# Side-chain requirements for a minibinder against AP complex subunit sigma

A surface that mixes exposed hydrocarbon with charges of both signs poses a double problem: a binder must cover the nonpolar groups without burying the charged ones unpaired. The site on AP complex subunit sigma was of this kind, with two nonpolar helical patches bordered by acidic and basic residues.

Target sequence: MIKGILIVNNHGKPRIVKFYEHVPDAEQQAVIRDIYTQVSKRPDTLCNFLEGTVRYWGNGVKLIYRHYATLYFVFAVDKQESDLGILDLIQVFVETLDKIFENVCELDLIFHSDKVHYALDEIVMGGMVLETNINEVLTAVNEMNRLDSVSSRRSLQSTIKK

Starting binder, 82 residues: SRLRREMRQDFQIFQAVRRARRRFQRRMVRQMARLVRAAQRGSSRARREFYRLDRIWDPVDPQYEAILATLMARILAIDDQL

Predicted structure:
């Protein structure tokens, strides 16, 4: 079961917060701060899996995360969830946002958080993974793929060299 | 509030510059693709023109990136005050 999903910036300010089980309002900020403190201490070269104690949830939850420039994407999950499965899910979610926003940035999370929550709800419902196929998620969000001009330029550079 | 209005106005500018960068990239790629096709059919003039356009990309695209980074930093600084 996924217990919660958090996107925080490099200073610990939350951009997206989703709890899939009840966390009292009084505890939510402390949980968010604890998660940020645990993931932000780690050098980017370390493994993206944290086992241990998380505020409020105790020892029954692990943190699986990825760091993308200025943002931490953190999934708090129980021990039933596969570590690599959740890491792949984070990648699917980031790629979905990247296609929706044509190279997603932190400002898109601030100004379009409703669309971000909509996309997340196509992937996870009630702490359960619904969809892991990025094309199916994009179809549900009603977005079309965009041409990646940087990749196209690189391909053309390779072709012309022959 | 005034700060939130400033953030939204700055974000509108950010979006306009981001759209302009995308238009530049798409136009360049379209022209470069045409030149690759001509060069593959033996046009040495098309091959030279490809490299001329490719050299335009390198100074121009980072200027867009720098403007966007400056706007993002400004907006995030305002957001931190909220």

All structures, and all judgments of stronger, weaker or unchanged binding, came from computation rather than measurement.

The binder's two helices spanned both target patches, one around L107 and F111, the other around L156 and I160. Each variant was made from, and compared with, the best design so far, called the template.

## 1. Positions 22, 32, 57 and 82

Applied together to the template, R to T at position 22, M to I at 32, W to V at 57 and L to Q at 82 were predicted to disfavor binding strongly. Binder R22 had formed a salt bridge with target E102 and hydrogen bonds to the backbone of F101 and E102, while binder W57 had rested against target S149 and R153. The other two positions were peripheral. The variant could not be placed reliably, and no single replacement could be blamed.

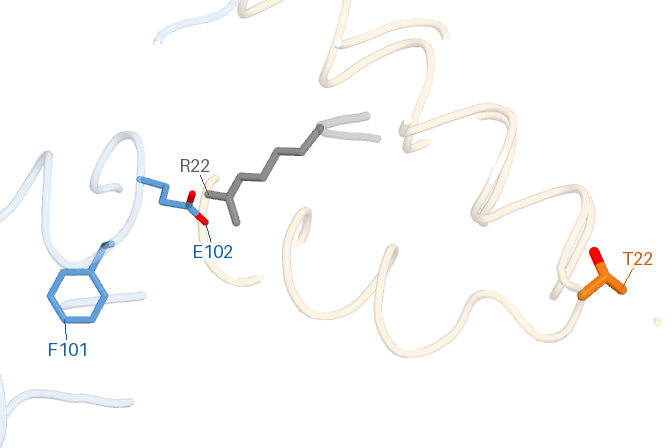
R to T at position 22, overlaid on the earlier pose, with the old side chain gray, the new one orange and target F101 and E102 blue. Here and below, any dashes link polar atoms that lie close in one sampled model; only those that persist from model to model count as bonds in the text.

## 2. Positions 8, 11, 25 and 75

Introducing R to Q at position 8, F to W at 11, Q to N at 25 and I to A at 75 decreased the predicted affinity. Binder F11 and I75 had both covered target L107 and F111. Enlarging one while shortening the other may have spoiled that fit, although no dependable model of the complex emerged.

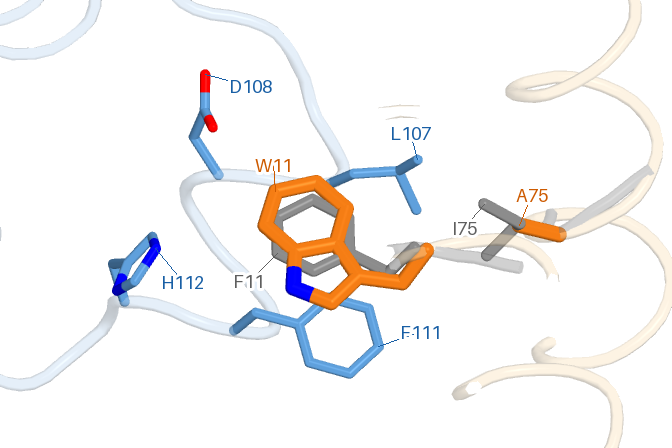
F to W at position 11 and I to A at 75, with target L107, D108, F111 and H112.

## 3. Positions 25 and 33

According to the prediction, the variant with Q to E at position 25 and A to V at 33 bound about as well as the template. Binder E25 kept the contact with target S149 and added a salt bridge to R146, while V33, like the alanine, lay against target L156. An exposed ion pair may barely repay the cost of displacing water. Neither replacement was retained.

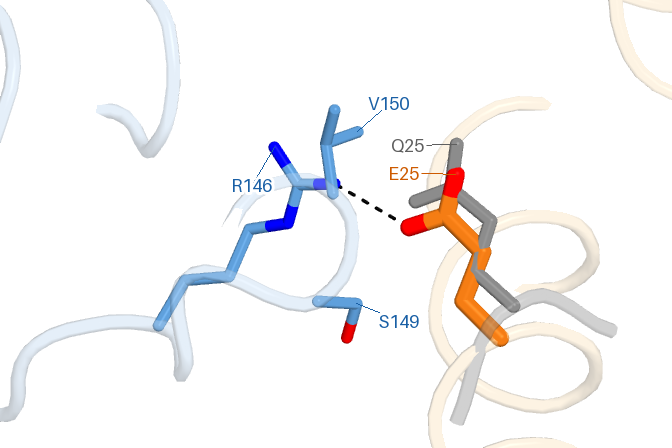
Q to E at position 25, with target R146, S149 and V150.

## 4. Position 82

The next replacement was L to K at position 82. It severely hurt predicted binding. The binder's terminal leucine had only grazed target K13, and the variant had no reliable placement. Repulsion between the lysines was conceivable, but so slight a contact did not explain the size of the loss.

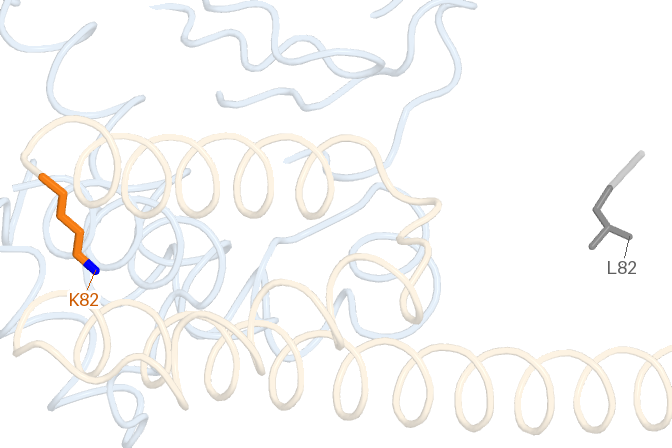
L to K at position 82, overlaid on the earlier pose, with no target residue near enough to draw.

## 5. Positions 22, 40, 50 and 72

Applied to the template, R to D at position 22, Q to L at 40, F to M at 50 and M to F at 72 were computed to be roughly binding-neutral. Binder D22 faced the like charge of target E102, M50 lost the phenylalanine's hold on target L156, Q157 and I160, and F72 met target E106 and L107 instead of C105 and L107. The binder shifted, shedding further contacts with target S149 and L156. The new ring or the shift may have compensated, but the contacts left the result unexplained. The template was kept.

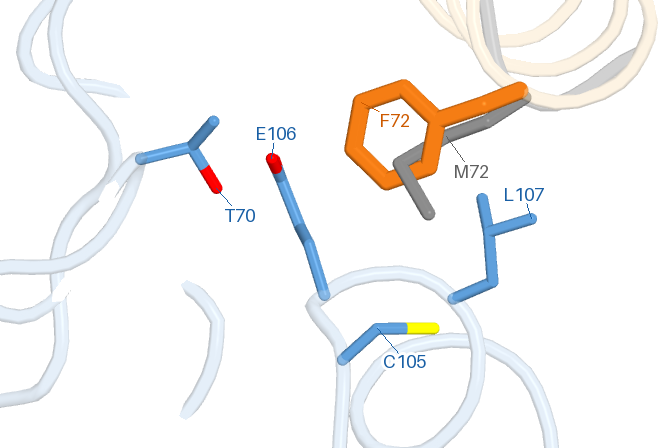
M to F at position 72, with target T70, C105, E106 and L107.

## 6. Positions 50 and 75

Introducing F to Y at position 50 and I to F at 75 sharply decreased the expected affinity. Binder F50 had occupied the target patch around L156, and I75 the patch around L107. Added bulk may have crowded either, but without a trustworthy pose the cause remained open.

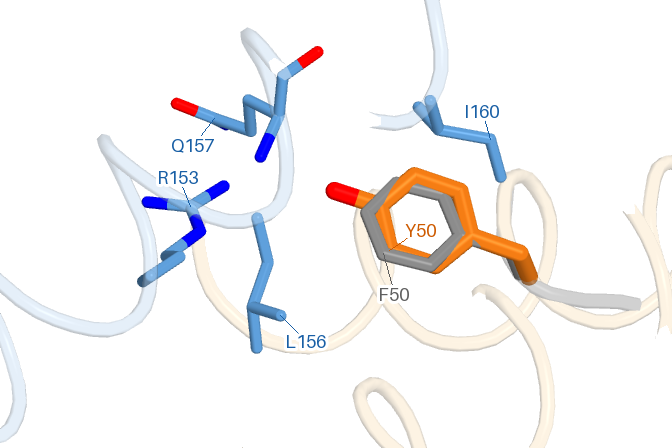
F to Y at position 50, overlaid on the earlier pose, with target R153, L156, Q157 and I160.

## 7. Positions 11 and 37

The variant with F to H at position 11 and R to A at 37 was predicted to bind better than the template. Binder F11 had contacted target L107, F111 and H112, whereas H11 kept only F111. Elsewhere, binder R18 gained a hydrogen bond to the backbone of target N103. A smaller, polar ring may have suited the edge of this patch, though position 37, which made no lasting contact, could have contributed indirectly. This variant became the template.

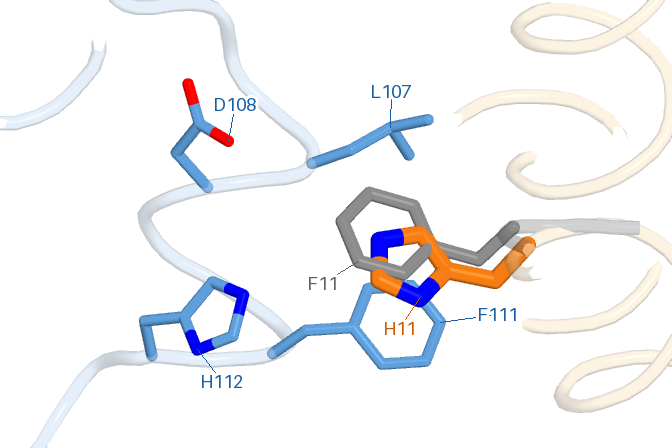
F to H at position 11, with target L107, D108, F111 and H112.

## 8. Positions 7 and 40

The next variant combined M to Y at position 7 with Q to V at 40. Predicted binding hardly changed. Binder M7 had lain against target F111, whereas Y7 only brushed target R15 and I110; position 40 stayed marginal. Binder H11 and R18 gained hydrogen bonds to the target backbone, but H11 left target F111, and binder F14 moved there from C105 and L107. Gains and losses apparently cancelled, and the template stood.

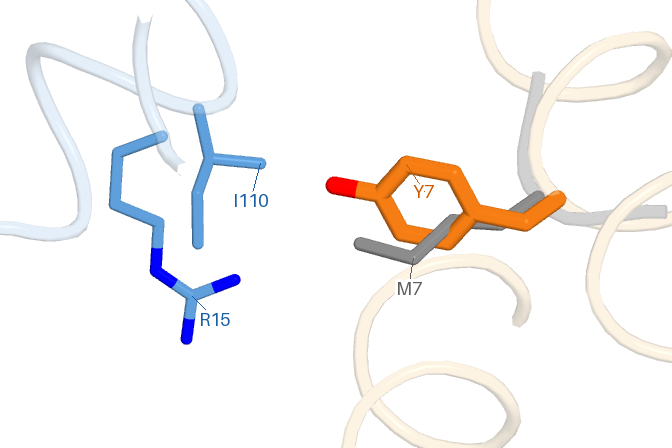
M to Y at position 7, with the old binder overlaid on the new pose beside target R15 and I110.

## 9. Positions 25, 30, 59 and 82

Applied to the template, Q to E at position 25, R to E at 30, P to A at 59 and L to V at 82 favored modelled binding. Binder E25 only skimmed target S149, where glutamine had packed, and V150; the other three positions had no stable contact before or after. An unfavorable approach of binder R26 to target R146 disappeared. Reduced positive charge may have helped, as may removing a proline from the second helix. All four replacements were carried forward.

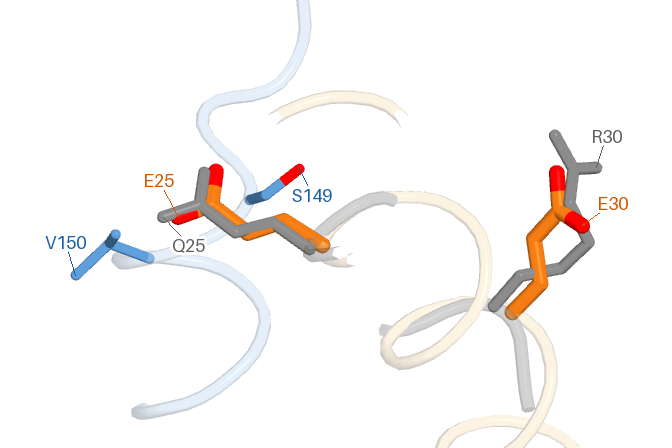
Q to E at position 25 and R to E at 30, with target S149 and V150.

## 10. Position 10

Introducing D to L at position 10 increased the binder's predicted affinity. Neither side chain engaged the target consistently, so contacts did not explain the gain. Leucine favors helices more than aspartate does and may have steadied the segment bearing binder H11 and F14. The replacement entered the template.

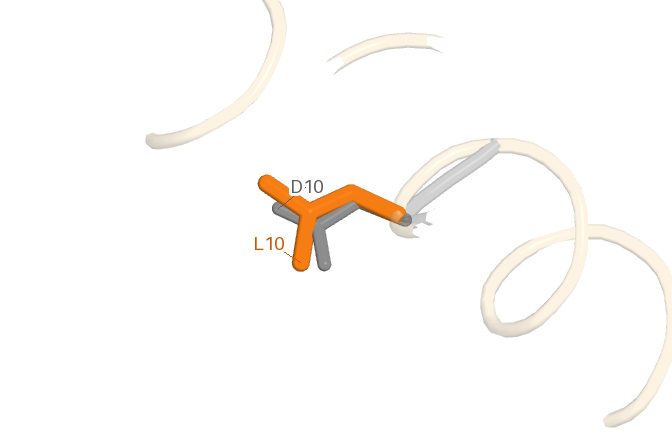
D to L at position 10, with no target residue near enough to draw.

## 11. Position 50

According to the prediction, the variant with F to M at position 50 bound far worse than the template. Methionine failed to keep the ring's contacts with target L156, Q157 and I160, and binder H11, V29 and A33 also lost packing. A flexible chain probably could not replace a broad, rigid face here. The same replacement had been tolerated in variant 5, but with three other changes and a shifted pose.

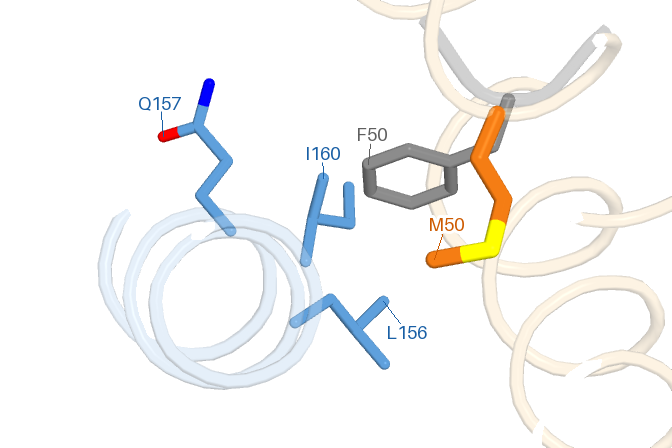
F to M at position 50, with target L156, Q157 and I160.

## 12. Position 57

Next came W to F at position 57. It greatly weakened computed binding. Both rings lay against target R153, while binder V29 exchanged target S152 for R153. The larger indole may have offered arginine a better cation–π surface, although the contacts changed little for so large an effect.

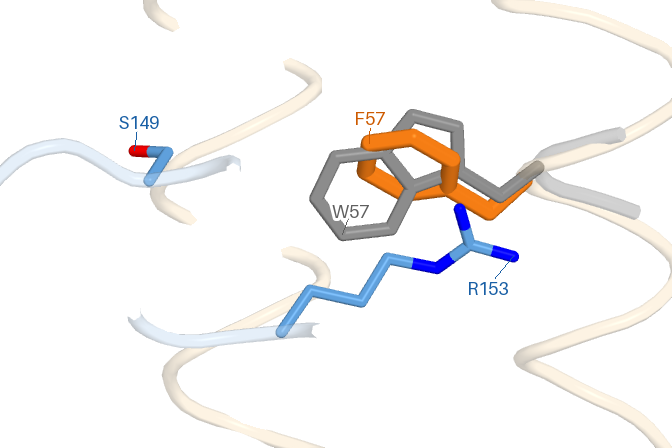
W to F at position 57, with target S149 and R153.

## 13. Positions 15, 25, 26 and 58

Applied to the template, Q to E at position 15, E to D at 25, R to H at 26 and D to Y at 58 strongly disfavored predicted binding. Binder E15 approached the like-charged target D108, Y58 forfeited the salt bridge to target R153, and R22 lost its hydrogen bonds to the target backbone. These costs seemingly outweighed new salt bridges from binder D25 and D61 to target R146, and the contact of H26 with target M144.

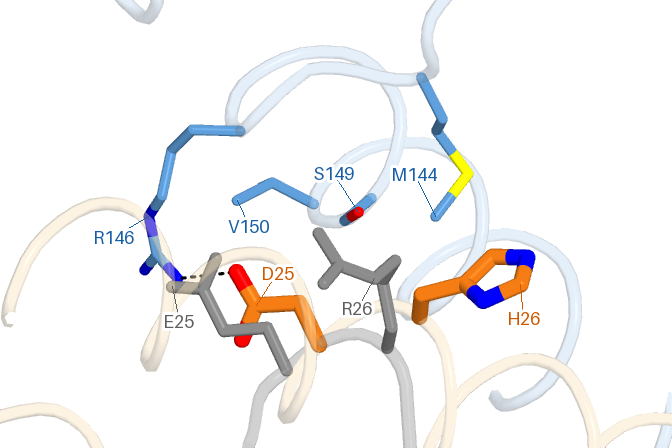
E to D at position 25 and R to H at 26, with target M144, R146, S149 and V150.

## 14. Positions 11, 14, 25 and 79

Introducing H to F at position 11, F to L at 14, E to R at 25 and D to A at 79 greatly decreased the modelled affinity. Binder F11 regained target H112, and position 25 remained marginal. However, binder L14 scarcely reached target L107, where phenylalanine had covered both C105 and L107, and A79 lost the salt bridges to target K13 and R15. Either loss could have mattered, despite binder D80 pairing with target R15.

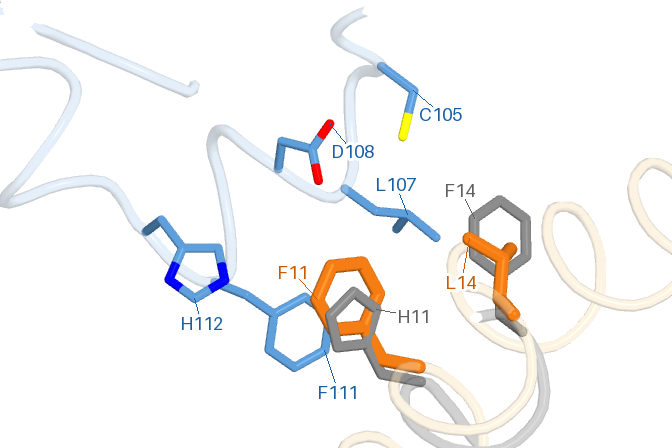
H to F at position 11 and F to L at 14, with target C105, L107, D108, F111 and H112.

## 15. Positions 25 and 79

The variant with E to A at position 25 and D to E at 79 was predicted to bind worse than the template. Binder E79 preserved the salt bridges to target K13 and R15 but lost the backbone hydrogen bond with K13. The longer acid may have fitted less well, although A25, still only grazing target S149, also removed a negative charge.

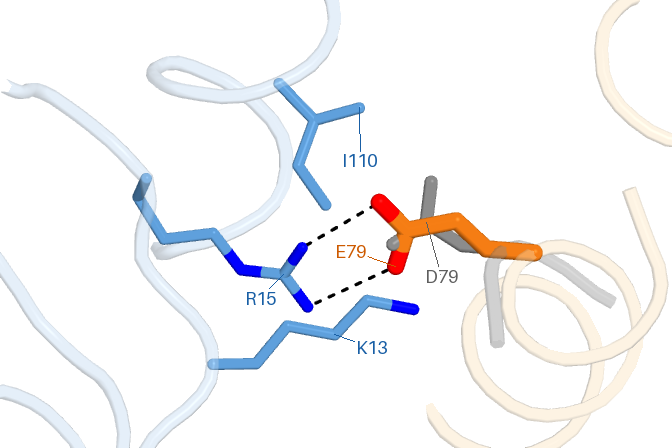
D to E at position 79, with target K13, R15 and I110.

## 16. Position 50

This variant carried F to Y at position 50 alone. It hurt predicted binding. Tyrosine kept target Q157 and I160 and hydrogen-bonded to the Q157 backbone, while binder Q40 gained contact with target T159. The ring no longer covered target L156, however, suggesting that nonpolar burial was worth more than the added bond.

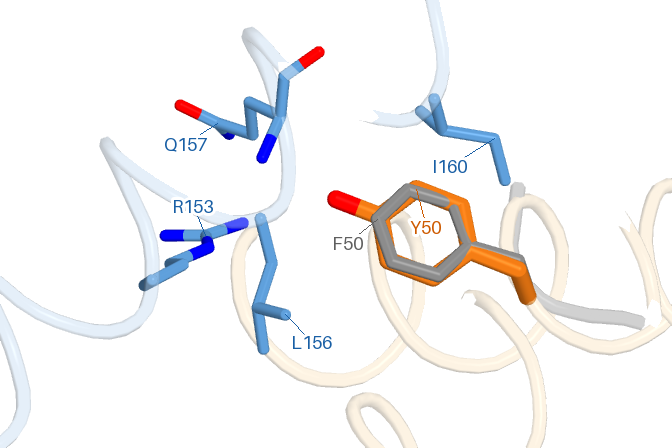
F to Y at position 50, with target R153, L156, Q157 and I160.

## The resulting design and the target's preferences

The best design was variant 10, predicted to bind far better than the start. Its new residues were L10, H11, E25, E30, A37, A59 and V82.

Final sequence: SRLRREMRQLHQIFQAVRRARRRFERRMVEQMARLVAAAQRGSSRARREFYRLDRIWDAVDPQYEAILATLMARILAIDDQV

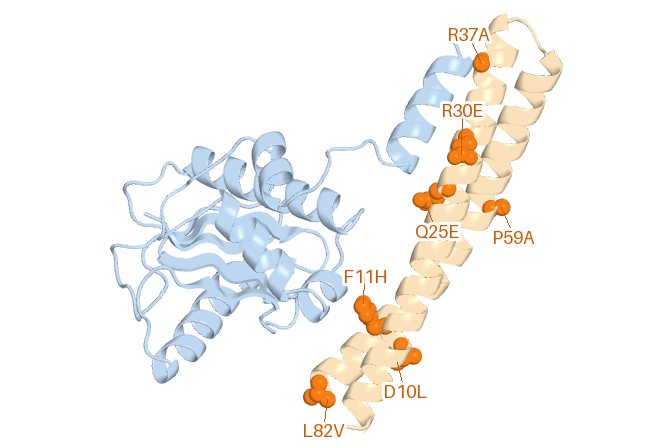
The final complex, with the target pale blue, the binder pale orange and side chains differing from the start as orange spheres.

The confidently modelled interface covered both patches. Binder M7, H11, F14, M72, I75 and L76 surrounded target L107 and F111, while binder A33, V36, A39, F50 and Y51 covered target L156 and I160. Single replacements gave the clearest guidance: the predictions favored phenylalanine over methionine or tyrosine at position 50, and tryptophan over phenylalanine at 57.

Around the patches, the favored design paired binder R18 and R22 with target D108 and E102, binder D54 and D58 with target R153, and binder D79 with target K13 and R15. None of these charges was tested alone, and one shifted variant tolerated losing R22.

Overall, the predictions favored keeping the aromatic anchors and complementary charges while refining positions with little direct contact, most clearly with leucine at 10. They disfavored lysine at 82 and, in combined replacements only, a smaller residue at 14, a resized one at 75, and loss of aspartate at 58 or 79.